# Substitutions in a helical minibinder against shikimate kinase

The target was shikimate kinase from Candidatus Roizmanbacteria: MIIVIFGYPGTGKTYVGKIFEKYFGFYLYEGDFDMPKSMKIKVAKNYHIFDCDRDKLFDNIERKIKILKNIHKKLIVTQTFIKEKYRKQILRANPEAKFIYIKTDEEIRQKRLAKRKNVSLSKKYADQMIINFDKPKIDHQIIYNNEEGGEVLKKQIYHCNITLINQEMV

The starting design was a 66-residue minibinder: MRDYTGLTKDELRAAIVEEQVKYKKAYAPYTAEGPYSTDPERVAEHEKHYAIREALMTVLENKMAQ

In silico complex, binder last:
């Protein structure tokens, strides 16, 4: 089973992914860990990220999913997936994949981003990512991450068409 | 230099899982911002186990293609 978590920066994708790992037996793969060095430098310097940079990142992610799904029965992947073409790329390579769109109220998301150092740089980068974020057209579930703690999130995960998730827990 | 090509697919999977535990331990306590920053010993430990895992994954990937 493969679950892909996507959404805006500051929505807590990794926090939700860790709940899947701790309570639902998934192995968490954070896709940003395979960001190419050239792209890491551009992000650190607040340079513009072109599609050619993202194409390389998502080729790395696709390769890693192919290997990790051979090792782990339950895999959860976190990344922004800013463009629909990257969501479709992963779905084409993994037709069994399920997509979860993490949403957070804008005020809460801004508060989370403001806790970072270099807030003006992080806010500018985050605002650019929102402008360039493709509205998802692939089939997906939605999880709202507006509350503290994991209890509300665990309930939402339970209700997200849970039959497929629970089939692998036996 | 270690040669992993003599390992079976099952041995490679087990070794990869062991390395994933090790590099996640080096990574996890510090990282809202990632593993790079403040403790050179932790960064070196993370990079070591990550590199071993990547080498094991390359061998496993090649065997999966056969």
């Amino acid at each position: 089973m493969i679950i892909v978590i996507f959404g805006y920066p500051g929505t807590g994708k990794t926090y939700v992914g860790k709940i899947f790992e701790k309570y639902f037996g998934f192995y968490l793969y954070e896709g940003d860990f395979d960001m190419p060095k050239s792209m890491k430098i551009k992000v650190a310097k607040n340079y513009h990220i072109f599609d050619c940079d993202r194409d390389k990142l998502f080729d790395n992610i696709e390769r890693k999913i192919k290997i990790l799904k051979n090792i782990h029965k339950k895999l959860i992947v976190t990344q922004t997936f800013i463009k629909e073409k990257y969501r479709k790329q992963i779905l084409r390579a993994n037709p069994e994949a399920k997509f979860i769109y993490i949403k957070t109220d804008e005020e809460i998301r801004q508060k989370r981003l403001a806790k970072r150092k270099n807030v003006s740089l992080s806010k500018k980068y985050a605002d650019q990512m929102i402008i360039n974020f493709d509205k998802p057209k692939i089939d997906h579930q939605i999880i709202y991450n507006n509350e503290e703690g994991g209890e509300v999130l665990k309930k939402q995960i339970y209700h997200c068409n849970i039959t497929l998730i629970n089939q692998e827990m036996v | 230099m270690r040669d992993y090509t003599g390992l079976t697919k099952d041995e490679l999977r087990a070794a990869i899982v062991e390395e994933q535990v090790k590099y996640k331990k080096a990574y996890a306590p510090y990282t809202a911002e990632g593993p790079y920053s403040t403790d050179p010993e932790r960064v070196a430990e993370h990079e070591k186990h990550y590199a071993i895992r990547e080498a094991l994954m390359t061998v496993l990937e090649n065997k999966m293609a056969q």

Two binder helices, joined by a loop, lay across the site. The first reached the target's Glu21, Tyr27, Phe33, Asn70 and Ile71. The second ran along the target helix carrying Arg63, Lys64, Ile67 and Leu68, and also met Asp34. All structures and effects on binding described here came from a prediction model, with nothing measured in the laboratory.

## Lys24Val/Tyr36Glu

This step was predicted to be severely damaging. Binder Lys24 had formed a salt bridge with target Glu21, packed against target Tyr27 and hydrogen-bonded to the Leu28 backbone. Short, uncharged valine only rested against Glu21. In the binder's loop, Glu36 lost the tyrosine's faint contact with target Lys40. The binder shifted, and its Arg13 let go of Asn70.

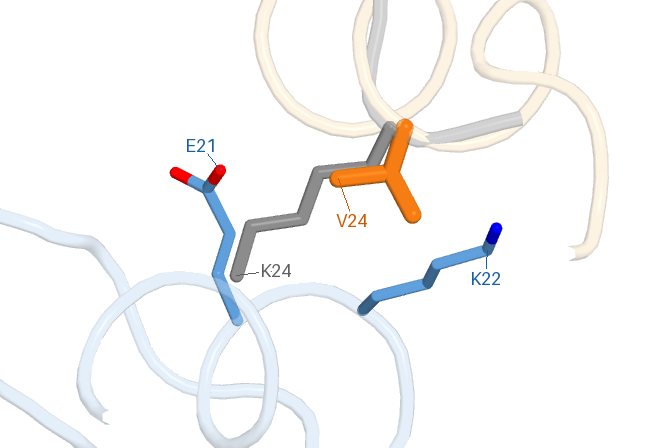
Lys24Val near target Glu21 and Lys22, with the old binder laid onto the new pose, the old side chain gray, the new one orange and target residues blue. Each close-up shows one of several predicted models, with close polar atoms joined by dashes; the discussion ignores those that don't recur across predictions.

## Arg13Lys/Glu61Phe

The prediction for this pair was damaging. Binder Arg13 had hydrogen-bonded to both the backbone and side chain of target Asn70, whereas lysine kept only the backbone bond. On the second helix, Phe61 packed against target Lys66 and Ile67 but could not replace the glutamate's salt bridge to Arg63. Either polar loss could have mattered.

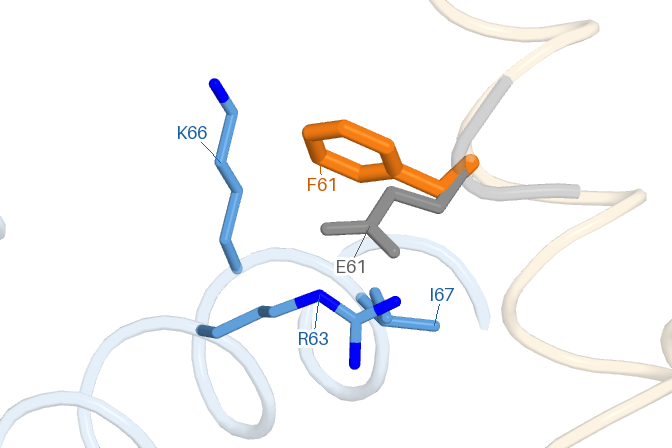
Glu61Phe with target Arg63, Lys66 and Ile67.

## Lys9Met/Tyr23Phe

These substitutions were predicted to be advantageous and gave a new best design so far. Binder Tyr23 had hydrogen-bonded to target Tyr27; without the hydroxyl, the ring packed against target Phe33, a suitably nonpolar partner. Met9 only brushed Asn70. The pose shifted, and binder Thr58 gained a hydrogen bond to target Arg63, so the benefit may have been spread across the interface.

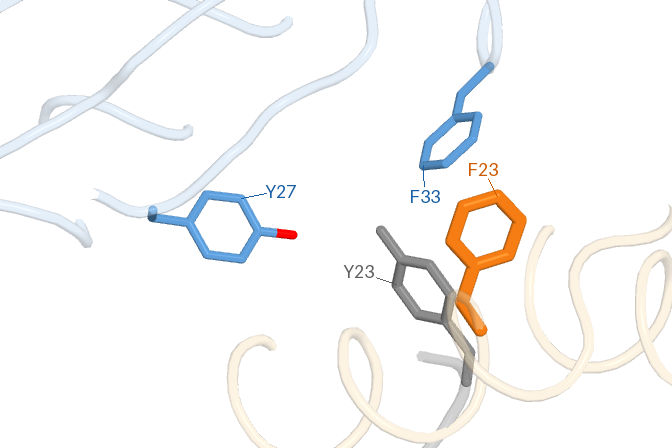
Tyr23Phe with target Tyr27 and Phe33.

## Arg13Ala/Gln20Tyr

The predicted effect was very damaging, and the binder could no longer be placed with confidence. Alanine removed the group that had bonded to target Asn70. Binder Gln20 had hydrogen-bonded to target Tyr27 and His72, an arrangement that a bulky, rigid tyrosine would probably struggle to reproduce.

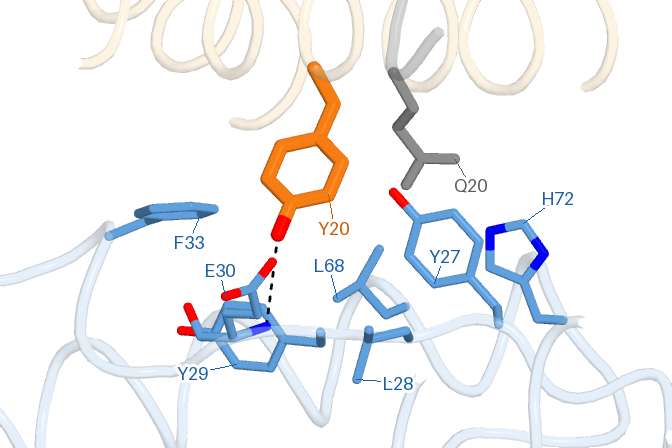
Gln20Tyr with target Tyr27, Leu28, Tyr29, Glu30, Phe33, Leu68 and His72.

## Val17Arg/Met57Ala

Together, these were predicted to do heavy damage. Binder Met57 had spread across target Lys64, Ile67 and Leu68, but alanine reached only Ile67, and the pose moved. On the first helix, Arg17 improved on valine's glancing contact by packing against target Ile71 and bonding to its backbone. The lost hydrophobic packing was the likelier cause.

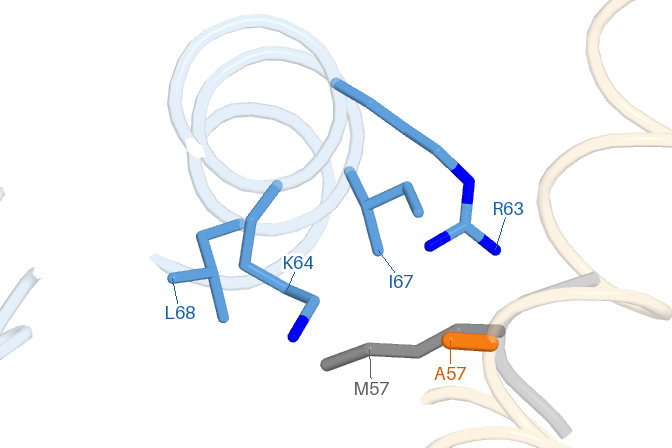
Met57Ala with target Arg63, Lys64, Ile67 and Leu68.

## Glu54Trp/Met57Tyr/Met64His

This combination was also predicted to be severely damaging, and it yielded no reliable pose. Binder Glu54 had formed salt bridges with target Arg63 and Lys64, Met57 had lain against Ile67 and Leu68, and Met64 against Lys66 and Asn70. Rigid rings in place of these flexible side chains plausibly spoiled both fit and charge pairing.

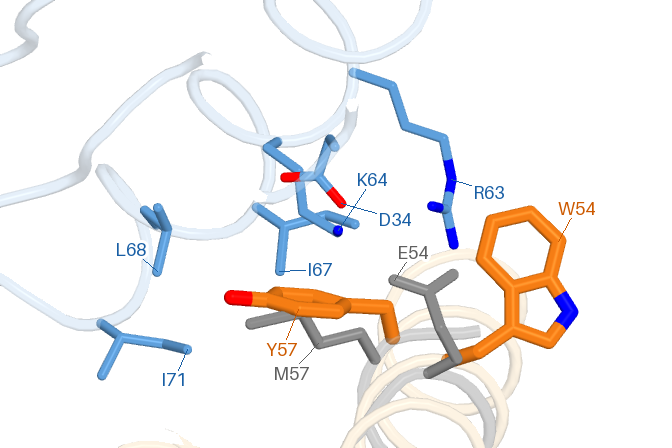
Met57Tyr and Glu54Trp, laid onto the earlier design's pose, with target Asp34, Arg63, Lys64, Ile67, Leu68 and Ile71.

## Glu18Lys/Glu19Ile/Glu47Asp

The three substitutions were predicted to be advantageous and were carried forward. Binder positions 18 and 19 had no steady contact with the target before or after, and Asp47 only grazed target Lys37. An acid suits a neighbouring lysine, but so faint a contact hardly explained the gain.

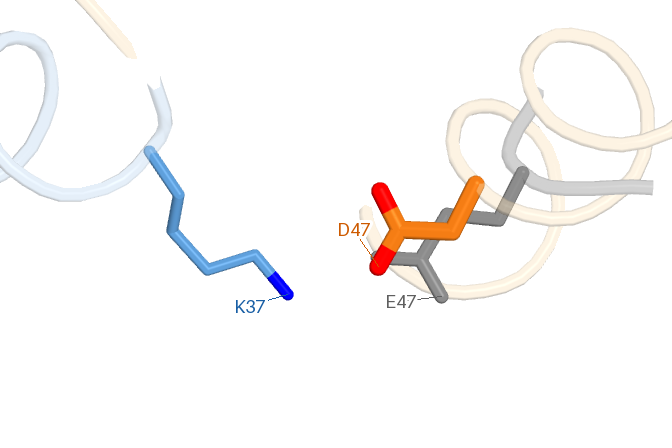
Glu47Asp with target Lys37.

## Phe23Leu/Asp47Asn

This step was predicted to be damaging. Binder Leu23 did not maintain the ring's packing against target Phe33, and neutral Asn47 lost touch with Lys37. Binder Lys24 also left Phe33, and Arg53 lost a salt bridge to target Asp34. The result fitted a preference for phenylalanine at 23, although the lost charge may have contributed.

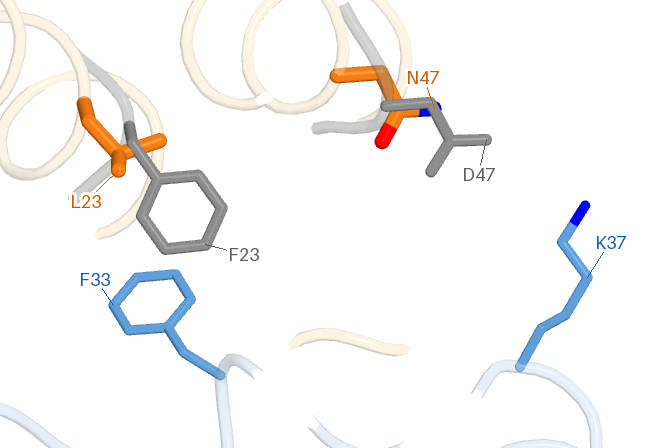
Phe23Leu and Asp47Asn with target Phe33 and Lys37.

## Asp47Thr/Glu61Trp

Strongly damaging was the prediction here. Binder Trp61 covered target Arg63, Lys66 and Ile67 but gave up the salt bridge, while Thr47 lost the light contact with Lys37. The binder shifted, pulling its Arg13 off Ile71. As with phenylalanine at 61, packing seemed a poor exchange for charge on this basic stretch of the target.

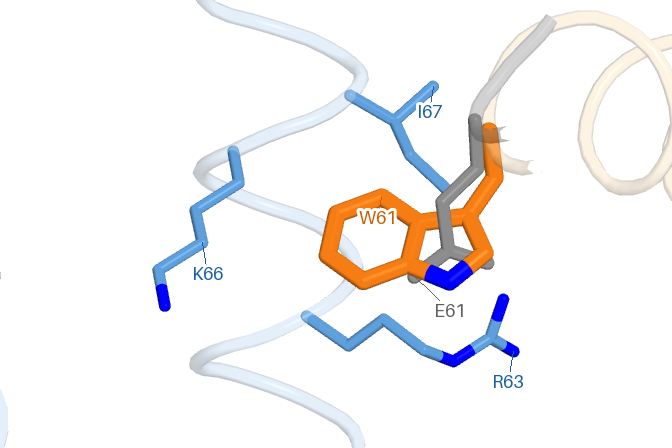
Glu61Trp with target Arg63, Lys66 and Ile67.

## Val21Pro/Pro29Ala

The pair was predicted to be advantageous and became part of the best design so far. Both positions lay in the binder's first helix, and neither made steady contact with the target before or after. Moving a proline could alter how that helix bends, but the contacts offered no explanation.

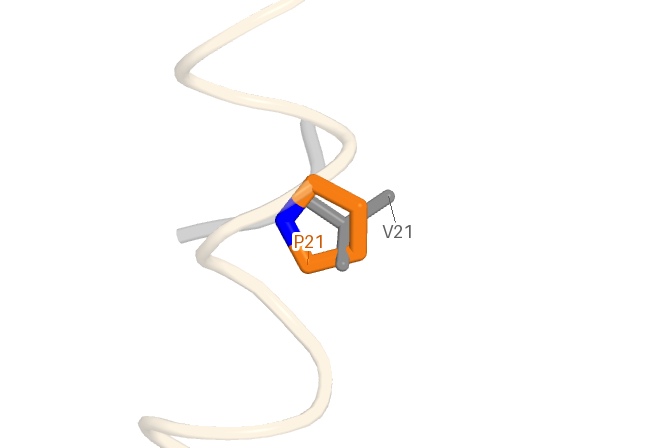
Val21Pro, with no target residue close enough to be drawn.

## Tyr27Trp/Gly34Gln

These were predicted to be tolerated, with no clear gain, and were not kept. Binder Trp27 retained the tyrosine's packing on target Phe33 and extended to Asp32. In the loop, Gln34 skimmed target Asn118 as glycine had, while the backbone of binder Thr31 gained a hydrogen bond to it. There was apparently room for a larger aromatic ring.

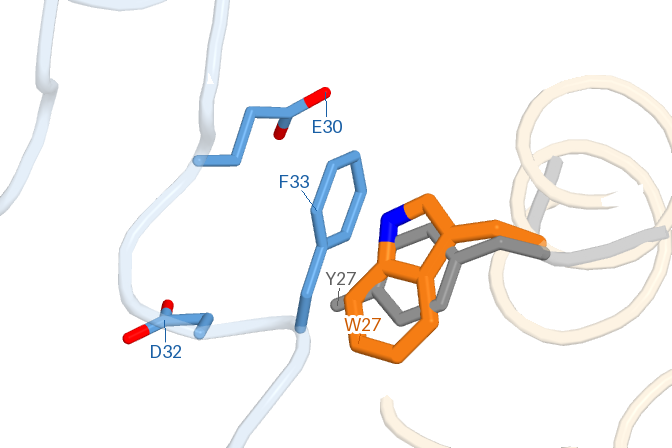
Tyr27Trp with target Glu30, Asp32 and Phe33.

## Val17Arg/Lys48Arg

The predicted effect was neutral, and the best design so far stayed unchanged. Binder Arg17 again packed against target Ile71 and bonded to its backbone, while position 48 remained clear of the target. Since arginine was tolerated here, the earlier damage from Val17Arg/Met57Ala probably came from the alanine, though the background had since changed.

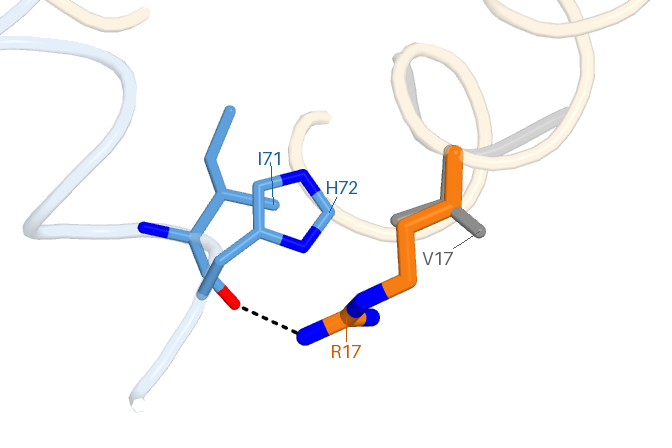
Val17Arg with target Ile71 and His72.

## Arg13Phe/Thr58Trp/Glu61Met

This set was predicted to be highly damaging. Binder Phe13 still packed on target Ile71 but could not hydrogen-bond to Asn70. Trp58 lost threonine's bond to target Arg63, and Met61 kept the packing there without the salt bridge. Binder Glu54 also lost its bridge to Arg63, leaving that arginine stripped of its polar partners.

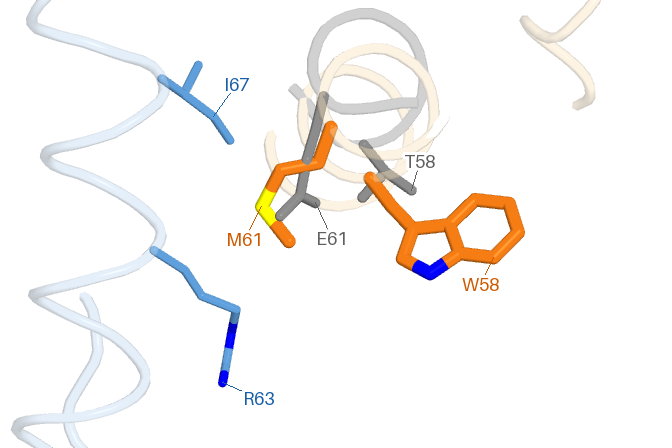
Glu61Met and Thr58Trp with target Arg63 and Ile67.

## Arg13Trp/Tyr30Glu

The model predicted considerable damage from these substitutions. Binder Trp13 packed broadly against target Tyr27, Leu68, Ile71 and His72, and Glu30 turned a marginal contact with target Lys40 into a salt bridge. However, the Asn70 hydrogen bonds disappeared, binder Ile16 left Ile71, and Gln20 lost its bond to His72. The indole seemed to displace useful neighbours.

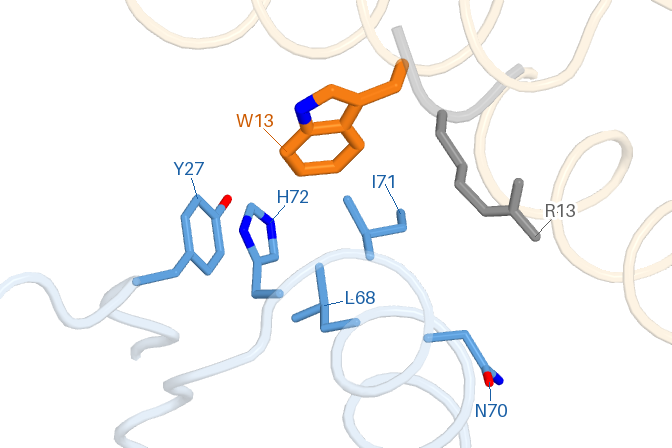
Arg13Trp with target Tyr27, Leu68, Asn70, Ile71 and His72.

## Val17Gly/Tyr27Lys

This step was predicted to be very damaging. Binder Lys27 still touched target Phe33 and added a salt bridge to Glu30, but offered no ring to pack with. Gly17 lost valine's light contacts with target Ile71 and His72 and may have loosened the helix. Binder Lys24 also came away from Phe33 and the Leu28 backbone.

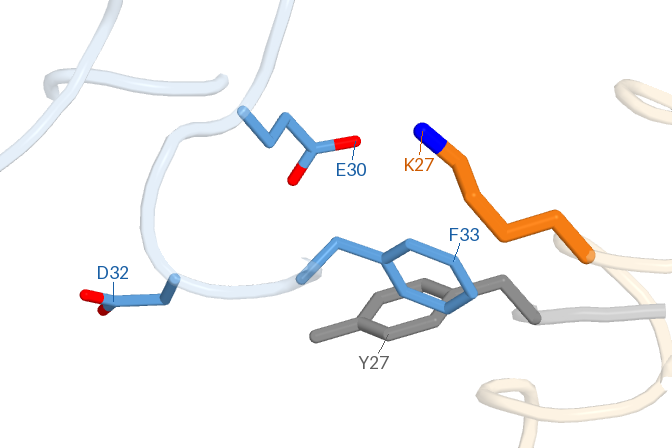
Tyr27Lys with target Glu30, Asp32 and Phe33.

## Arg13Asn/Tyr27Lys/Tyr30Gln

Once more, the predicted outcome was severely damaging. Binder Asn13 touched target Ile71 but made no bonds to Asn70, probably for lack of reach. Lys27 again replaced the aromatic ring against target Phe33, and Gln30 stayed marginal at Lys40. Binder Gln20 lost its bond to His72, and new packing on target Ser120 and Met35 evidently did not compensate.

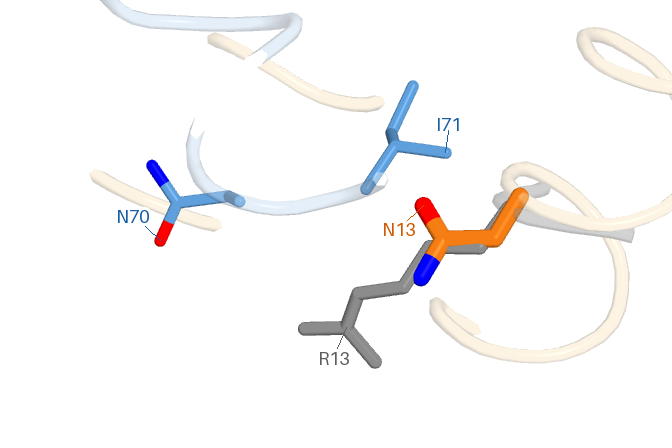
Arg13Asn with target Asn70 and Ile71.

## What this target wants from a binder

The best design overall carried Lys9Met/Glu18Lys/Glu19Ile/Val21Pro/Tyr23Phe/Pro29Ala/Glu47Asp. It was predicted to be far better than the starting design, with a confidently modelled interface.

Its sequence was: MRDYTGLTMDELRAAIVKIQPKFKKAYAAYTAEGPYSTDPERVAEHDKHYAIREALMTVLENKMAQ

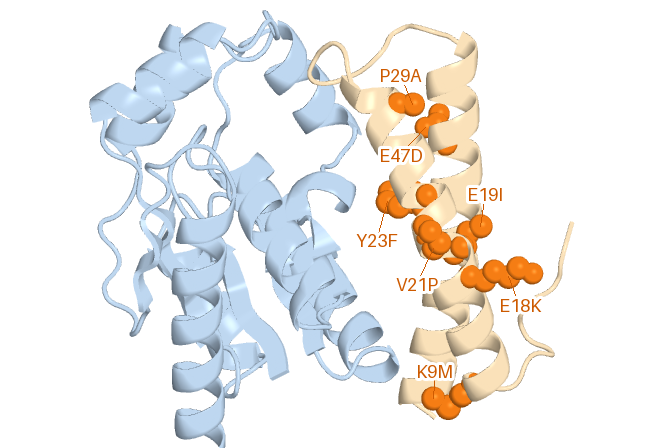
The whole final complex, with the target pale blue, the binder pale orange and side chains that differ from the start as orange spheres.

Because substitutions always came in groups, the preferences of individual positions remain inferences. On the binder's first helix, the predictions favor arginine at 13, long enough to bond to target Asn70 while packing on Ile71 alongside Ile16. They favor glutamine at 20 for target Tyr27 and His72, and lysine at 24 for Glu21 and the Leu28 backbone. Target Phe33 appears best served by aromatic rings, with phenylalanine at binder position 23 and tyrosine or tryptophan at 27.

On the second helix, the predictions favor a flexible hydrophobic methionine at 57 against target Ile67 and Leu68. Around it they favor polar partners for the basic residues: binder Glu54 for target Arg63 and Lys64, and Thr58 and Glu61 for Arg63.

The changes to avoid, by these predictions, are shrinking or stiffening the side chain at 57, putting lysine at 27, and trading the polar contacts of Arg13 or Glu61 for hydrophobic bulk. Extra contacts alone did not reliably help, and the retained substitutions all left the main polar anchors in place.